Engineer: The target is the Listeria protein Lmo0379: MFKIIESKIKSQGQLSYFKDSHEFISEPRINSDTTILVGYIYIGFDSEYNESTQIWGFHHDFNWKSSKLTPPKFIQGKIILNEDFINPGESKRIGAANSWETIYDESSGWLRFGGVNNSVETCYVEFFPNTIMGIDENGDITELWLCPTLK

The starting design is an 85-residue minibinder: MKKYSLLAKLFKLSNGGVDIIFLIYNKENPSDYEVFSYIVPSDEAALIILERVFKLVKDMEIKIIDEDGNRLTLDEVKVVELEEV

Here is the predicted structure of the unmutated complex.
């Protein structure tokens, strides 16, 4: 489903979470024509290169579990959406996320939305500031690691 | 007064459709919640769904949030229509 491109250039912007509306917002807005839904969170991709842009969407905090988190070792880069998986301009929901849980570390501000991941081959890519996707050896998303500014 | 709240969150899609997410929760016990959504093809279809759901839940406190995070009344939704950003 997904491929990874490493890049030394860091993305610019800010990820925010608005508690009153239960939503993530990434700023500045980047044009995203194709989206993947992970739960109710959108992951955007541009139409020119199918490269990941940013996230936005709904994610309530009523079932978040509090625990200490250490984000994994990650690389800077972009996620590439496989053209065979989805047509440009479409949205597709990832079914695996239906069973995922959210863990939040109040002391660090890191949040993990993901399932049980037993793969040692998962690669973690920050494609927008404080926005990390885990991708396993099959090219499937395993989790999101997010560190939003709270609003 | 009212025990339950319904929040409706709307996202405009690039194909002209609307993703409507409903969160119902007990104000005194937020672990008592339910989430459901509808992806509909147009602003008009979204308004129809919103009106039907609000009739069914009229004894709940209702919150409507547009894609910019602004709270709207039902009348404001009917006047503005869901606009693309």
């Amino acid at each position: 489903m997904f491929k990874i491109i490493e890049s030394k250039i860091k993305s610019q912007g800010q990820l925010s979470y608005f508690k009153d509306s239960h939503e993530f917002i990434s700023e500045p807005r980047i044009n995203s024509d194709t989206t993947i839904l992970v739960g109710y969170i959108y992951i955007g991709f541009d139409s020119e290169y199918n490269e990941s842009t940013q996230i936005w969407g709904f994610h309530h905090d009523f079932n978040w579990k509090s625990s200490k988190l250490t984000p994994p070792k990650f690389i800077q880069g972009k996620i590439i959406l496989n053209e065979d998986f989805i047509n440009p301009g479409e949205s597709k929901r990832i079914g695996a996320a239906n069973s995922w849980e959210t863990i939040y570390d109040e002391s660090s501000g890191w949040l993990r939305f993901g399932g049980v991941n037993n793969s040692v081959e998962t690669c973690y890519v920050e494609f927008f500031p404080n926005t990390i996707m885990g991708i396993d050896e099959n090219g499937d998303i395993t989790e999101l690691w997010l560190c939003p500014t709270l609003k | 007064m009212k025990k339950y709240s319904l929040l409706a969150k709307l996202f405009k899609l690039s194909n002209g459709g609307v993703d409507i997410i409903f969160l119902i929760y007990n104000k005194e016990n937020p672990s008592d919640y339910e989430v459901f959504s509808y992806i509909v093809p147009s602003d008009e279809a979204a308004l129809i769904i919103l009106e039907r759901v609000f009739k069914l839940v009229k004894d709940m406190e209702i919150k409507i949030i547009d894609e910019d995070g602004n709270r709207l009344t039902l009348d404001e939704v009917k006047v503005v229509e869901l606009e693309e950003v």

How does it sit on the target?

Analyst: All the structures and outcomes here are predictions, untested by experiment. The binder lays three strands across an aromatic surface. Its Phe11 rests against target Tyr42, Trp56, Gly57 and Phe58, and its Ile21 and Leu23 also cover that phenylalanine. Binder Leu23, Tyr25, Pro30 and Tyr33 gather around target Phe62. Among the polar contacts, binder Lys9 forms a salt bridge with target Glu23, and binder Asp19 hydrogen-bonds to target Tyr42.

Engineer: What does changing the binder's tyrosine 33 to arginine do?

Analyst: It is predicted to be very harmful. From the third strand, the tyrosine lies against target His60, Phe62 and Asn63 and hydrogen-bonds to that asparagine. With arginine, the binder has no reliable placement. A flexible, charged chain probably substitutes poorly for a ring here.

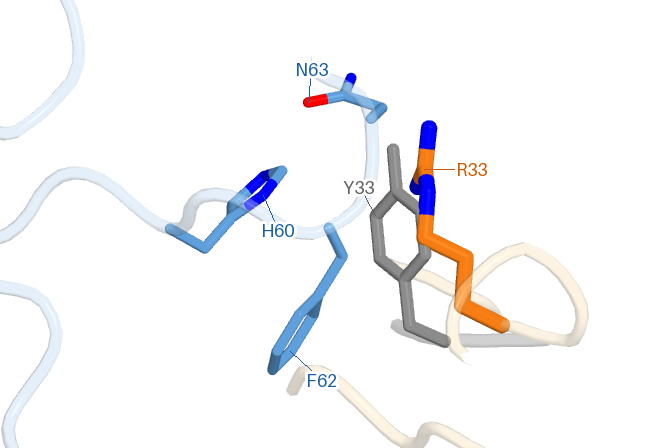
Tyrosine 33 to arginine, with the old side chain gray, the new one orange, and target His60, Phe62 and Asn63 blue. The close-ups each come from a single predicted structure, whose polar contacts are dashed; the description keeps to bonds found in a majority of the models.

Engineer: And tyrosine 25 to glutamate, on the second strand?

Analyst: Predicted affinity falls sharply. The tyrosine helps enclose target Phe62, and the variant yields no convincing complex. The likely cost is losing an aromatic partner while bringing a negative charge toward a nonpolar ring.

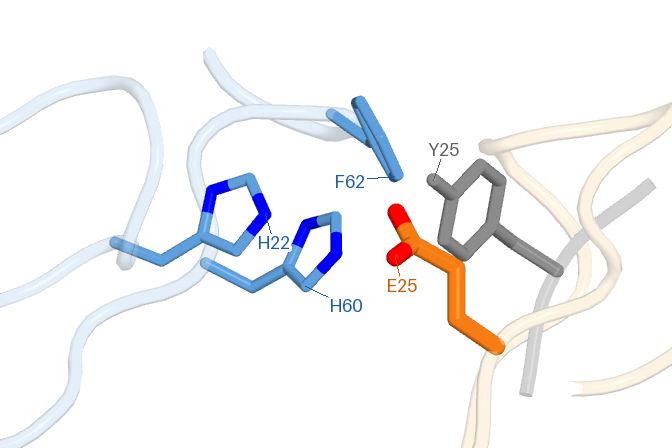
Tyrosine 25 to glutamate, with target His22, His60 and Phe62.

Engineer: What about phenylalanine 11 to isoleucine with tyrosine 33 to lysine?

Analyst: The pair is predicted to be very harmful. It removes one ring beside target Trp56 and Phe58 and another beside target Phe62, leaving the binding position uncertain. Lost aromatic packing is a plausible cause, but the two effects cannot be separated.

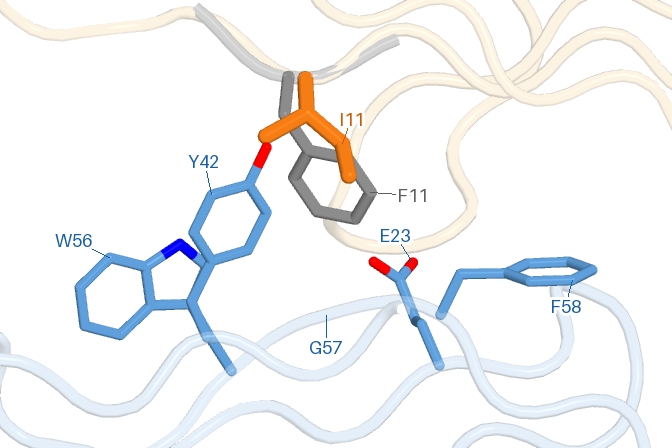
Phenylalanine 11 to isoleucine, overlaid on the parent's pose, with target Glu23, Tyr42, Trp56, Gly57 and Phe58.

Engineer: How do two loop replacements fare, proline 30 to aspartate and arginine 71 to isoleucine?

Analyst: Predicted affinity falls steeply, and no dependable pose emerges. In the parent sequence, Pro30 touches target Phe62, while Arg71 has no lasting partner. A carboxylate may be unwelcome beside that ring, though either replacement could be responsible.

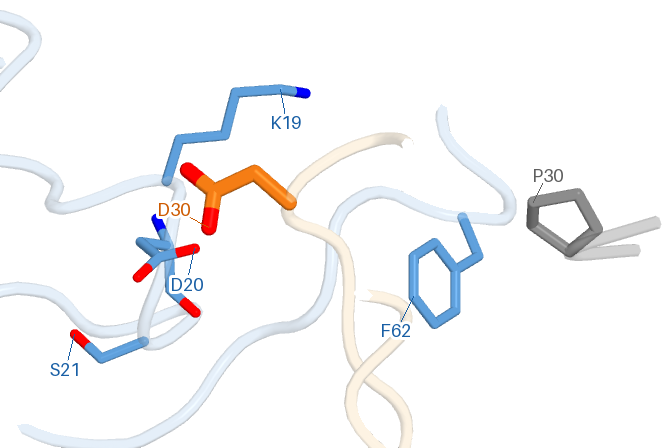
Proline 30 to aspartate, overlaid on the parent's pose, with target Lys19, Asp20, Ser21 and Phe62.

Engineer: What about phenylalanine 11 to tyrosine, on the first strand?

Analyst: This is predicted to be helpful, and the variant becomes the parent sequence. Tyrosine keeps the packing against target Tyr42, Trp56, Gly57 and Phe58, and adds hydrogen bonds to target Glu23 and the backbone of Gly57 and Phe58. Its hydroxyl appears to satisfy polar groups at a site that already suits the ring. Elsewhere, binder Leu23 now meets target His22, and binder Asp68 forms a salt bridge with target Arg29.

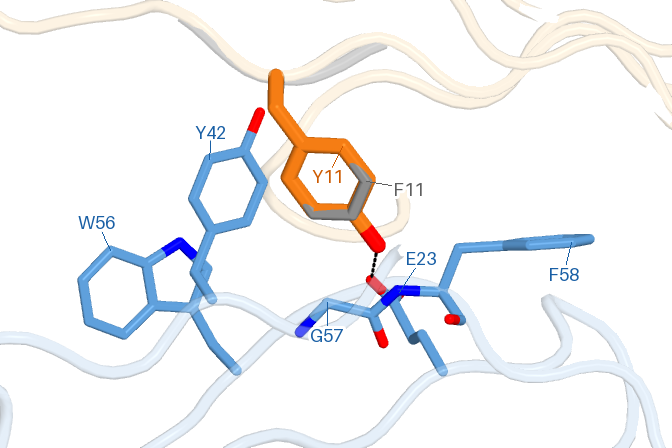
Phenylalanine 11 to tyrosine, with target Glu23, Tyr42, Trp56, Gly57 and Phe58.

Engineer: And glycine 69 to asparagine, in a loop?

Analyst: It is predicted to be harmless but brings no gain, so glycine stays. A glancing contact with target Glu23 gives way to a hydrogen bond with target Ser21. That bond may only repay the cost of taking both partners away from water.

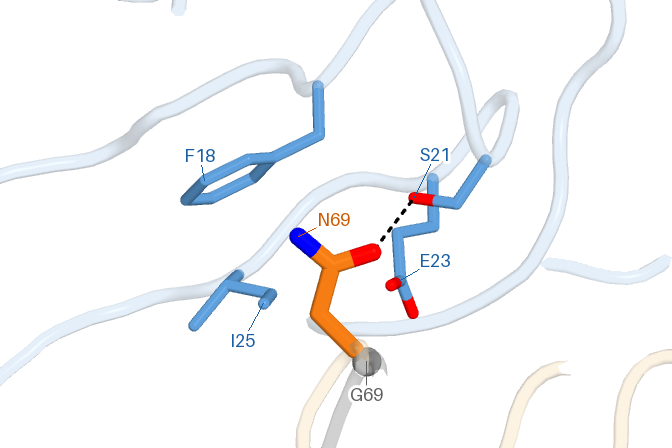
Glycine 69 to asparagine, with target Phe18, Ser21, Glu23 and Ile25.

Engineer: What happens with leucine 10 to valine plus lysine 12 to proline?

Analyst: Predicted affinity falls. Neither position holds a stable contact with the target before or after, so contacts do not explain it. Both flank binder Tyr11, however, and proline lacks the backbone hydrogen used in strand pairing, so it might distort the strand.

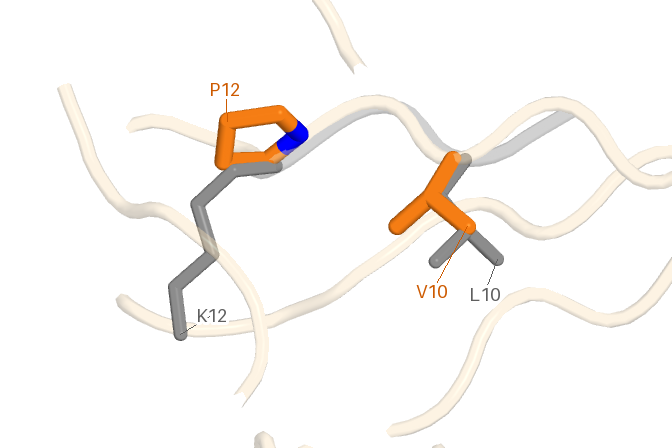
Leucine 10 to valine and lysine 12 to proline, with no target residue near enough to show.

Engineer: How about tyrosine 11 to tryptophan with tyrosine 33 to asparagine?

Analyst: Together they are predicted to be harmful. Tryptophan still meets target Tyr42, Trp56 and Gly57 and leans on Glu23 and Ile25, but loses the tyrosine's hydrogen bonds and its contact with target Phe58. Binder Asn33 stays against target Phe62 and hydrogen-bonds to His60 and Asn63. Binder Val35 gains target Phe58, while binder Lys9 and Leu23 lose packing against target Glu23 and His22, respectively. The missing bonds at position 11 and the missing ring at 33 could both matter.

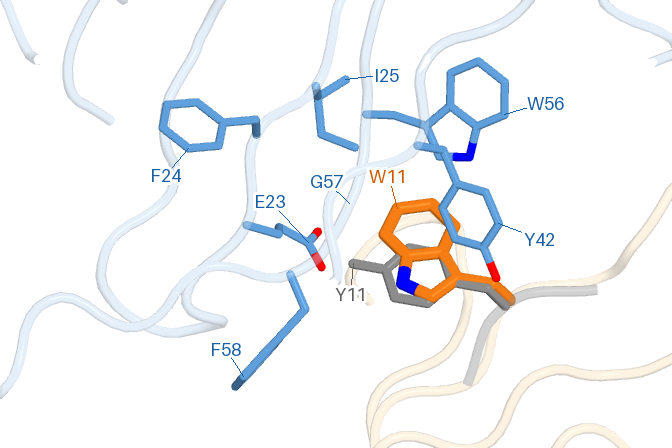
Tyrosine 11 to tryptophan, with target residues including Glu23, Ile25, Tyr42, Trp56 and Phe58.

Engineer: And isoleucine 21 to leucine with serine 37 to alanine, on the second and third strands?

Analyst: Predicted affinity falls here. Leucine touches target Tyr40 and Phe58 as isoleucine does, but alanine only grazes Tyr40, which serine rests against. Binder Tyr11 loses its bond to the target's Gly57 backbone, and binder Tyr33 its packing against target Asn63. New contacts from binder Val35 to target Phe58 and binder Glu67 to target Arg29 do not compensate. Small changes of shape may shift how the whole sheet sits.

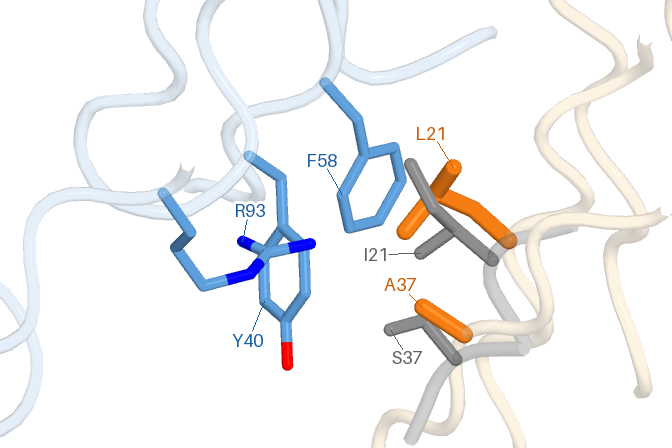
Isoleucine 21 to leucine and serine 37 to alanine, with target Tyr40, Phe58 and Arg93.

Engineer: What comes of asparagine 15 to leucine with aspartate 19 to glutamate?

Analyst: Predicted affinity rises, and both enter the parent sequence. On the second strand, glutamate gives up aspartate's packing against target Tyr42 but keeps the hydrogen bond, and adds a salt bridge to target Arg93. In the loop, asparagine brushes target Gly89, whereas leucine has no consistent contact in this variant. Binder Lys63 gains a hydrogen bond to the target's Asp20 backbone, while binder Lys9 leaves target Phe58 and binder Asp68 leaves target Arg29. Glutamate's longer reach is a plausible explanation, though no variant isolates it.

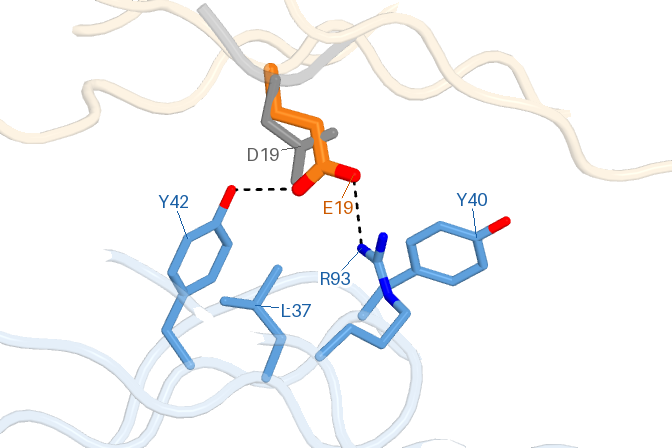
Aspartate 19 to glutamate, with target Leu37, Tyr40, Tyr42 and Arg93.

Engineer: What about glutamate 19 to tyrosine with tyrosine 33 to valine?

Analyst: That is predicted to be very harmful, and the binder cannot be placed with confidence. Tyrosine lacks the charge that pairs with target Arg93, and valine has neither the ring that meets target Phe62 nor a hydroxyl for target Asn63. Either loss could contribute.

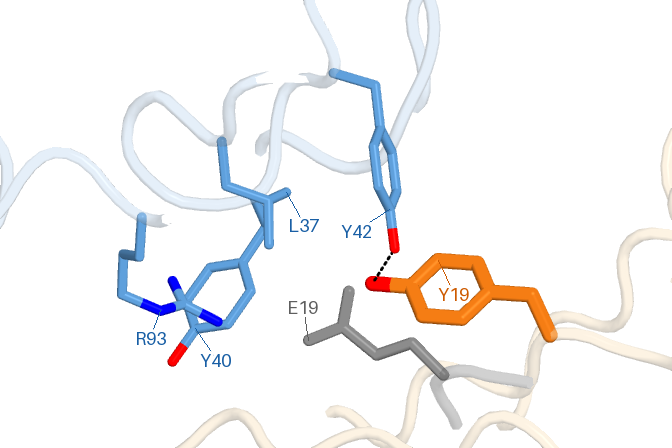
Glutamate 19 to tyrosine, with target Leu37, Tyr40, Tyr42 and Arg93.

Engineer: And isoleucine 21 to phenylalanine with tyrosine 25 to arginine?

Analyst: There is a large fall in predicted affinity, with no trustworthy pose. Binder Ile21 fits against target Tyr40 and Phe58, where a ring may be too bulky. Arginine at 25, like glutamate earlier, puts a charge in place of the ring beside target Phe62.

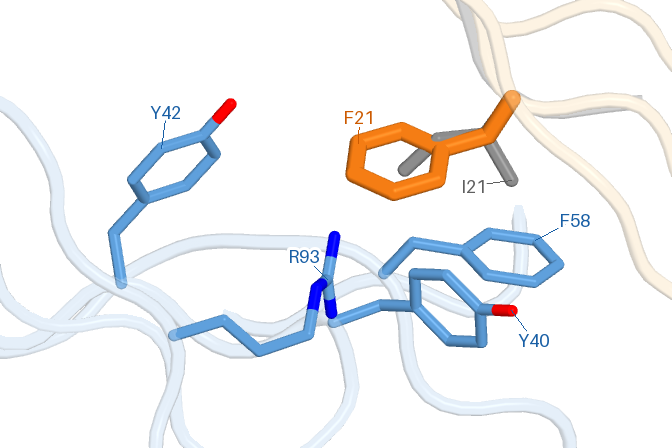
Isoleucine 21 to phenylalanine, with target Tyr40, Tyr42, Phe58 and Arg93.

Engineer: How does lysine 9 to alanine with arginine 71 to histidine fare?

Analyst: It is predicted to be strongly harmful, leaving the complex unresolved. Alanine cannot keep the first strand's salt bridge to target Glu23, which may explain the result. Still, although binder Arg71 has no regular target partner, both variants that replace it do badly, so it may have a role too.

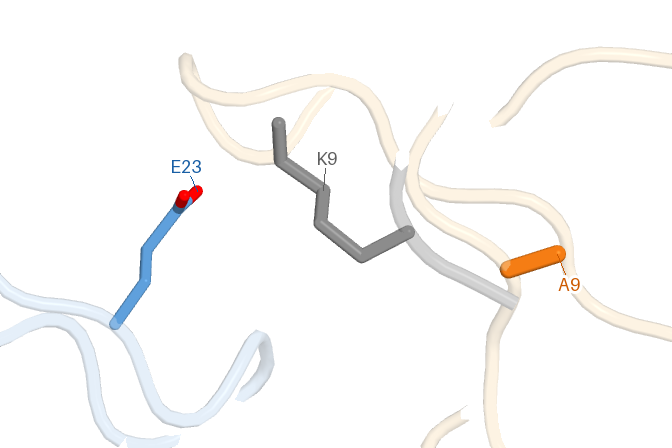
Lysine 9 to alanine, overlaid on the parent's pose, with target Glu23.

Engineer: What about leucine 7 to isoleucine with leucine 23 to tyrosine?

Analyst: Predicted affinity falls a long way, and no clear binding arrangement appears. Binder Leu7 lies against target Ser21, while binder Leu23 nestles among target His22, Phe58, His60 and Phe62. Tyrosine may overfill that space, though altered branching at position 7 could also hurt.

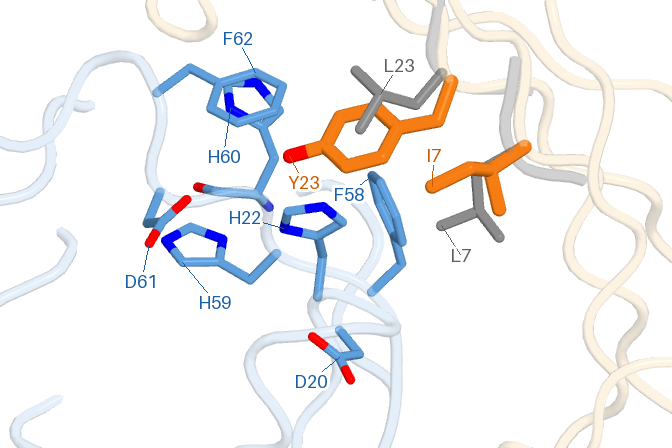
Leucine 23 to tyrosine and leucine 7 to isoleucine, overlaid on the parent's pose, with target residues including His22, Phe58, His60 and Phe62.

Engineer: And lysine 63 to arginine with glutamate 67 to serine?

Analyst: The pair is predicted to be helpful and joins the parent sequence. On the fourth strand, arginine keeps lysine's hydrogen bond to the backbone of target Asp20 and adds a salt bridge to its side chain. Arginine's broad charged head probably lets it engage both at once. Loop position 67 has no persistent contact either way, but removing its negative charge may contribute.

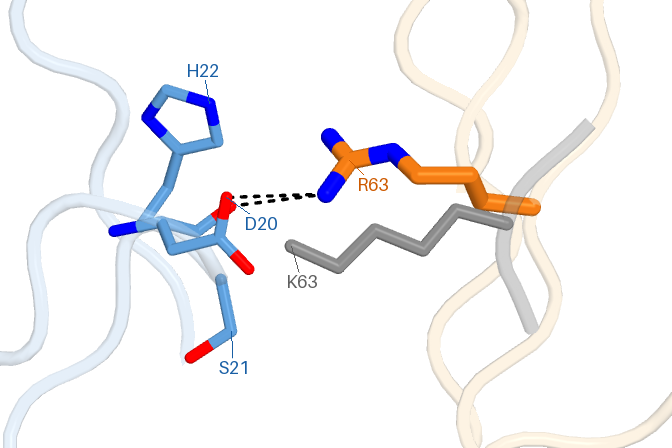
Lysine 63 to arginine, with target Asp20, Ser21 and His22.

Engineer: What happens with proline 30 to lysine plus isoleucine 65 to valine?

Analyst: The combination is predicted to be harmful. Lysine still touches target Phe62, but the shorter valine on the fourth strand nearly loses isoleucine's contact with target Ser21, and binder Leu23 parts from target His60. Thinner packing or a more flexible loop could account for it.

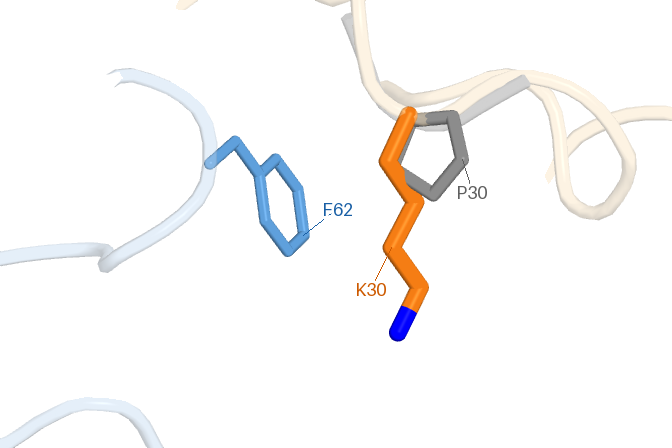
Proline 30 to lysine, with target Phe62.

Engineer: And glycine 17 to lysine, on the second strand?

Analyst: Predicted affinity is essentially unchanged, so the parent sequence stands. Neither residue steadily engages the target. Binder Leu13 gains contact with target Ser91, and binder Ser14 touches target Glu90 and hydrogen-bonds to the target's Gly89 backbone, without evident benefit.

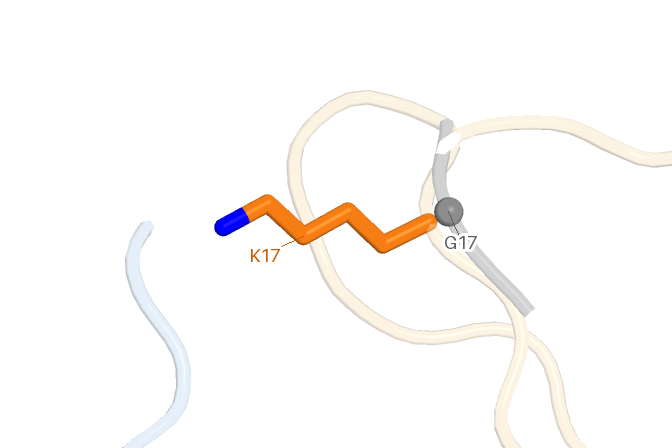
Glycine 17 to lysine, with no target residue near enough to show.

Engineer: Which design comes out best overall?

Analyst: The one carrying phenylalanine 11 to tyrosine, asparagine 15 to leucine, aspartate 19 to glutamate, lysine 63 to arginine and glutamate 67 to serine. It is predicted to be far better than the start, with a confidently modelled interface in which binder Leu15 now rests against target Gly89.

Its sequence is: MKKYSLLAKLYKLSLGGVEIIFLIYNKENPSDYEVFSYIVPSDEAALIILERVFKLVKDMEIRIIDSDGNRLTLDEVKVVELEEV

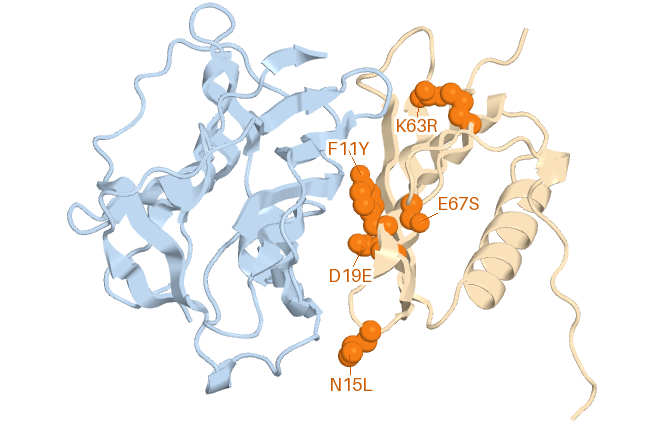
The whole final complex, with the target pale blue, the binder pale orange and the side chains that differ from the start as orange spheres.

Engineer: So what does this target want from a binder?

Analyst: The predictions favor a closely fitted, largely nonpolar sheet over target Tyr40, Tyr42, Phe58 and Phe62. At binder position 11 they favor tyrosine, which combines ring packing with hydrogen bonds and is the only gain traced to a single replacement. They also favor keeping binder Tyr25 and Tyr33 around target Phe62 and, on evidence from paired replacements, binder Pro30 and the aliphatic Ile21 and Leu23.

Around that core, they favor complementary charges with enough reach: binder Lys9 for target Glu23, binder Glu19 for target Arg93, and binder Arg63 for target Asp20, though none is varied alone. They disfavor charged replacements for the binder's tyrosines at 25 and 33 and, less certainly, bulky rings at 21 or 23, tryptophan at 11, shorter side chains at 37 or 65, and proline within the first strand.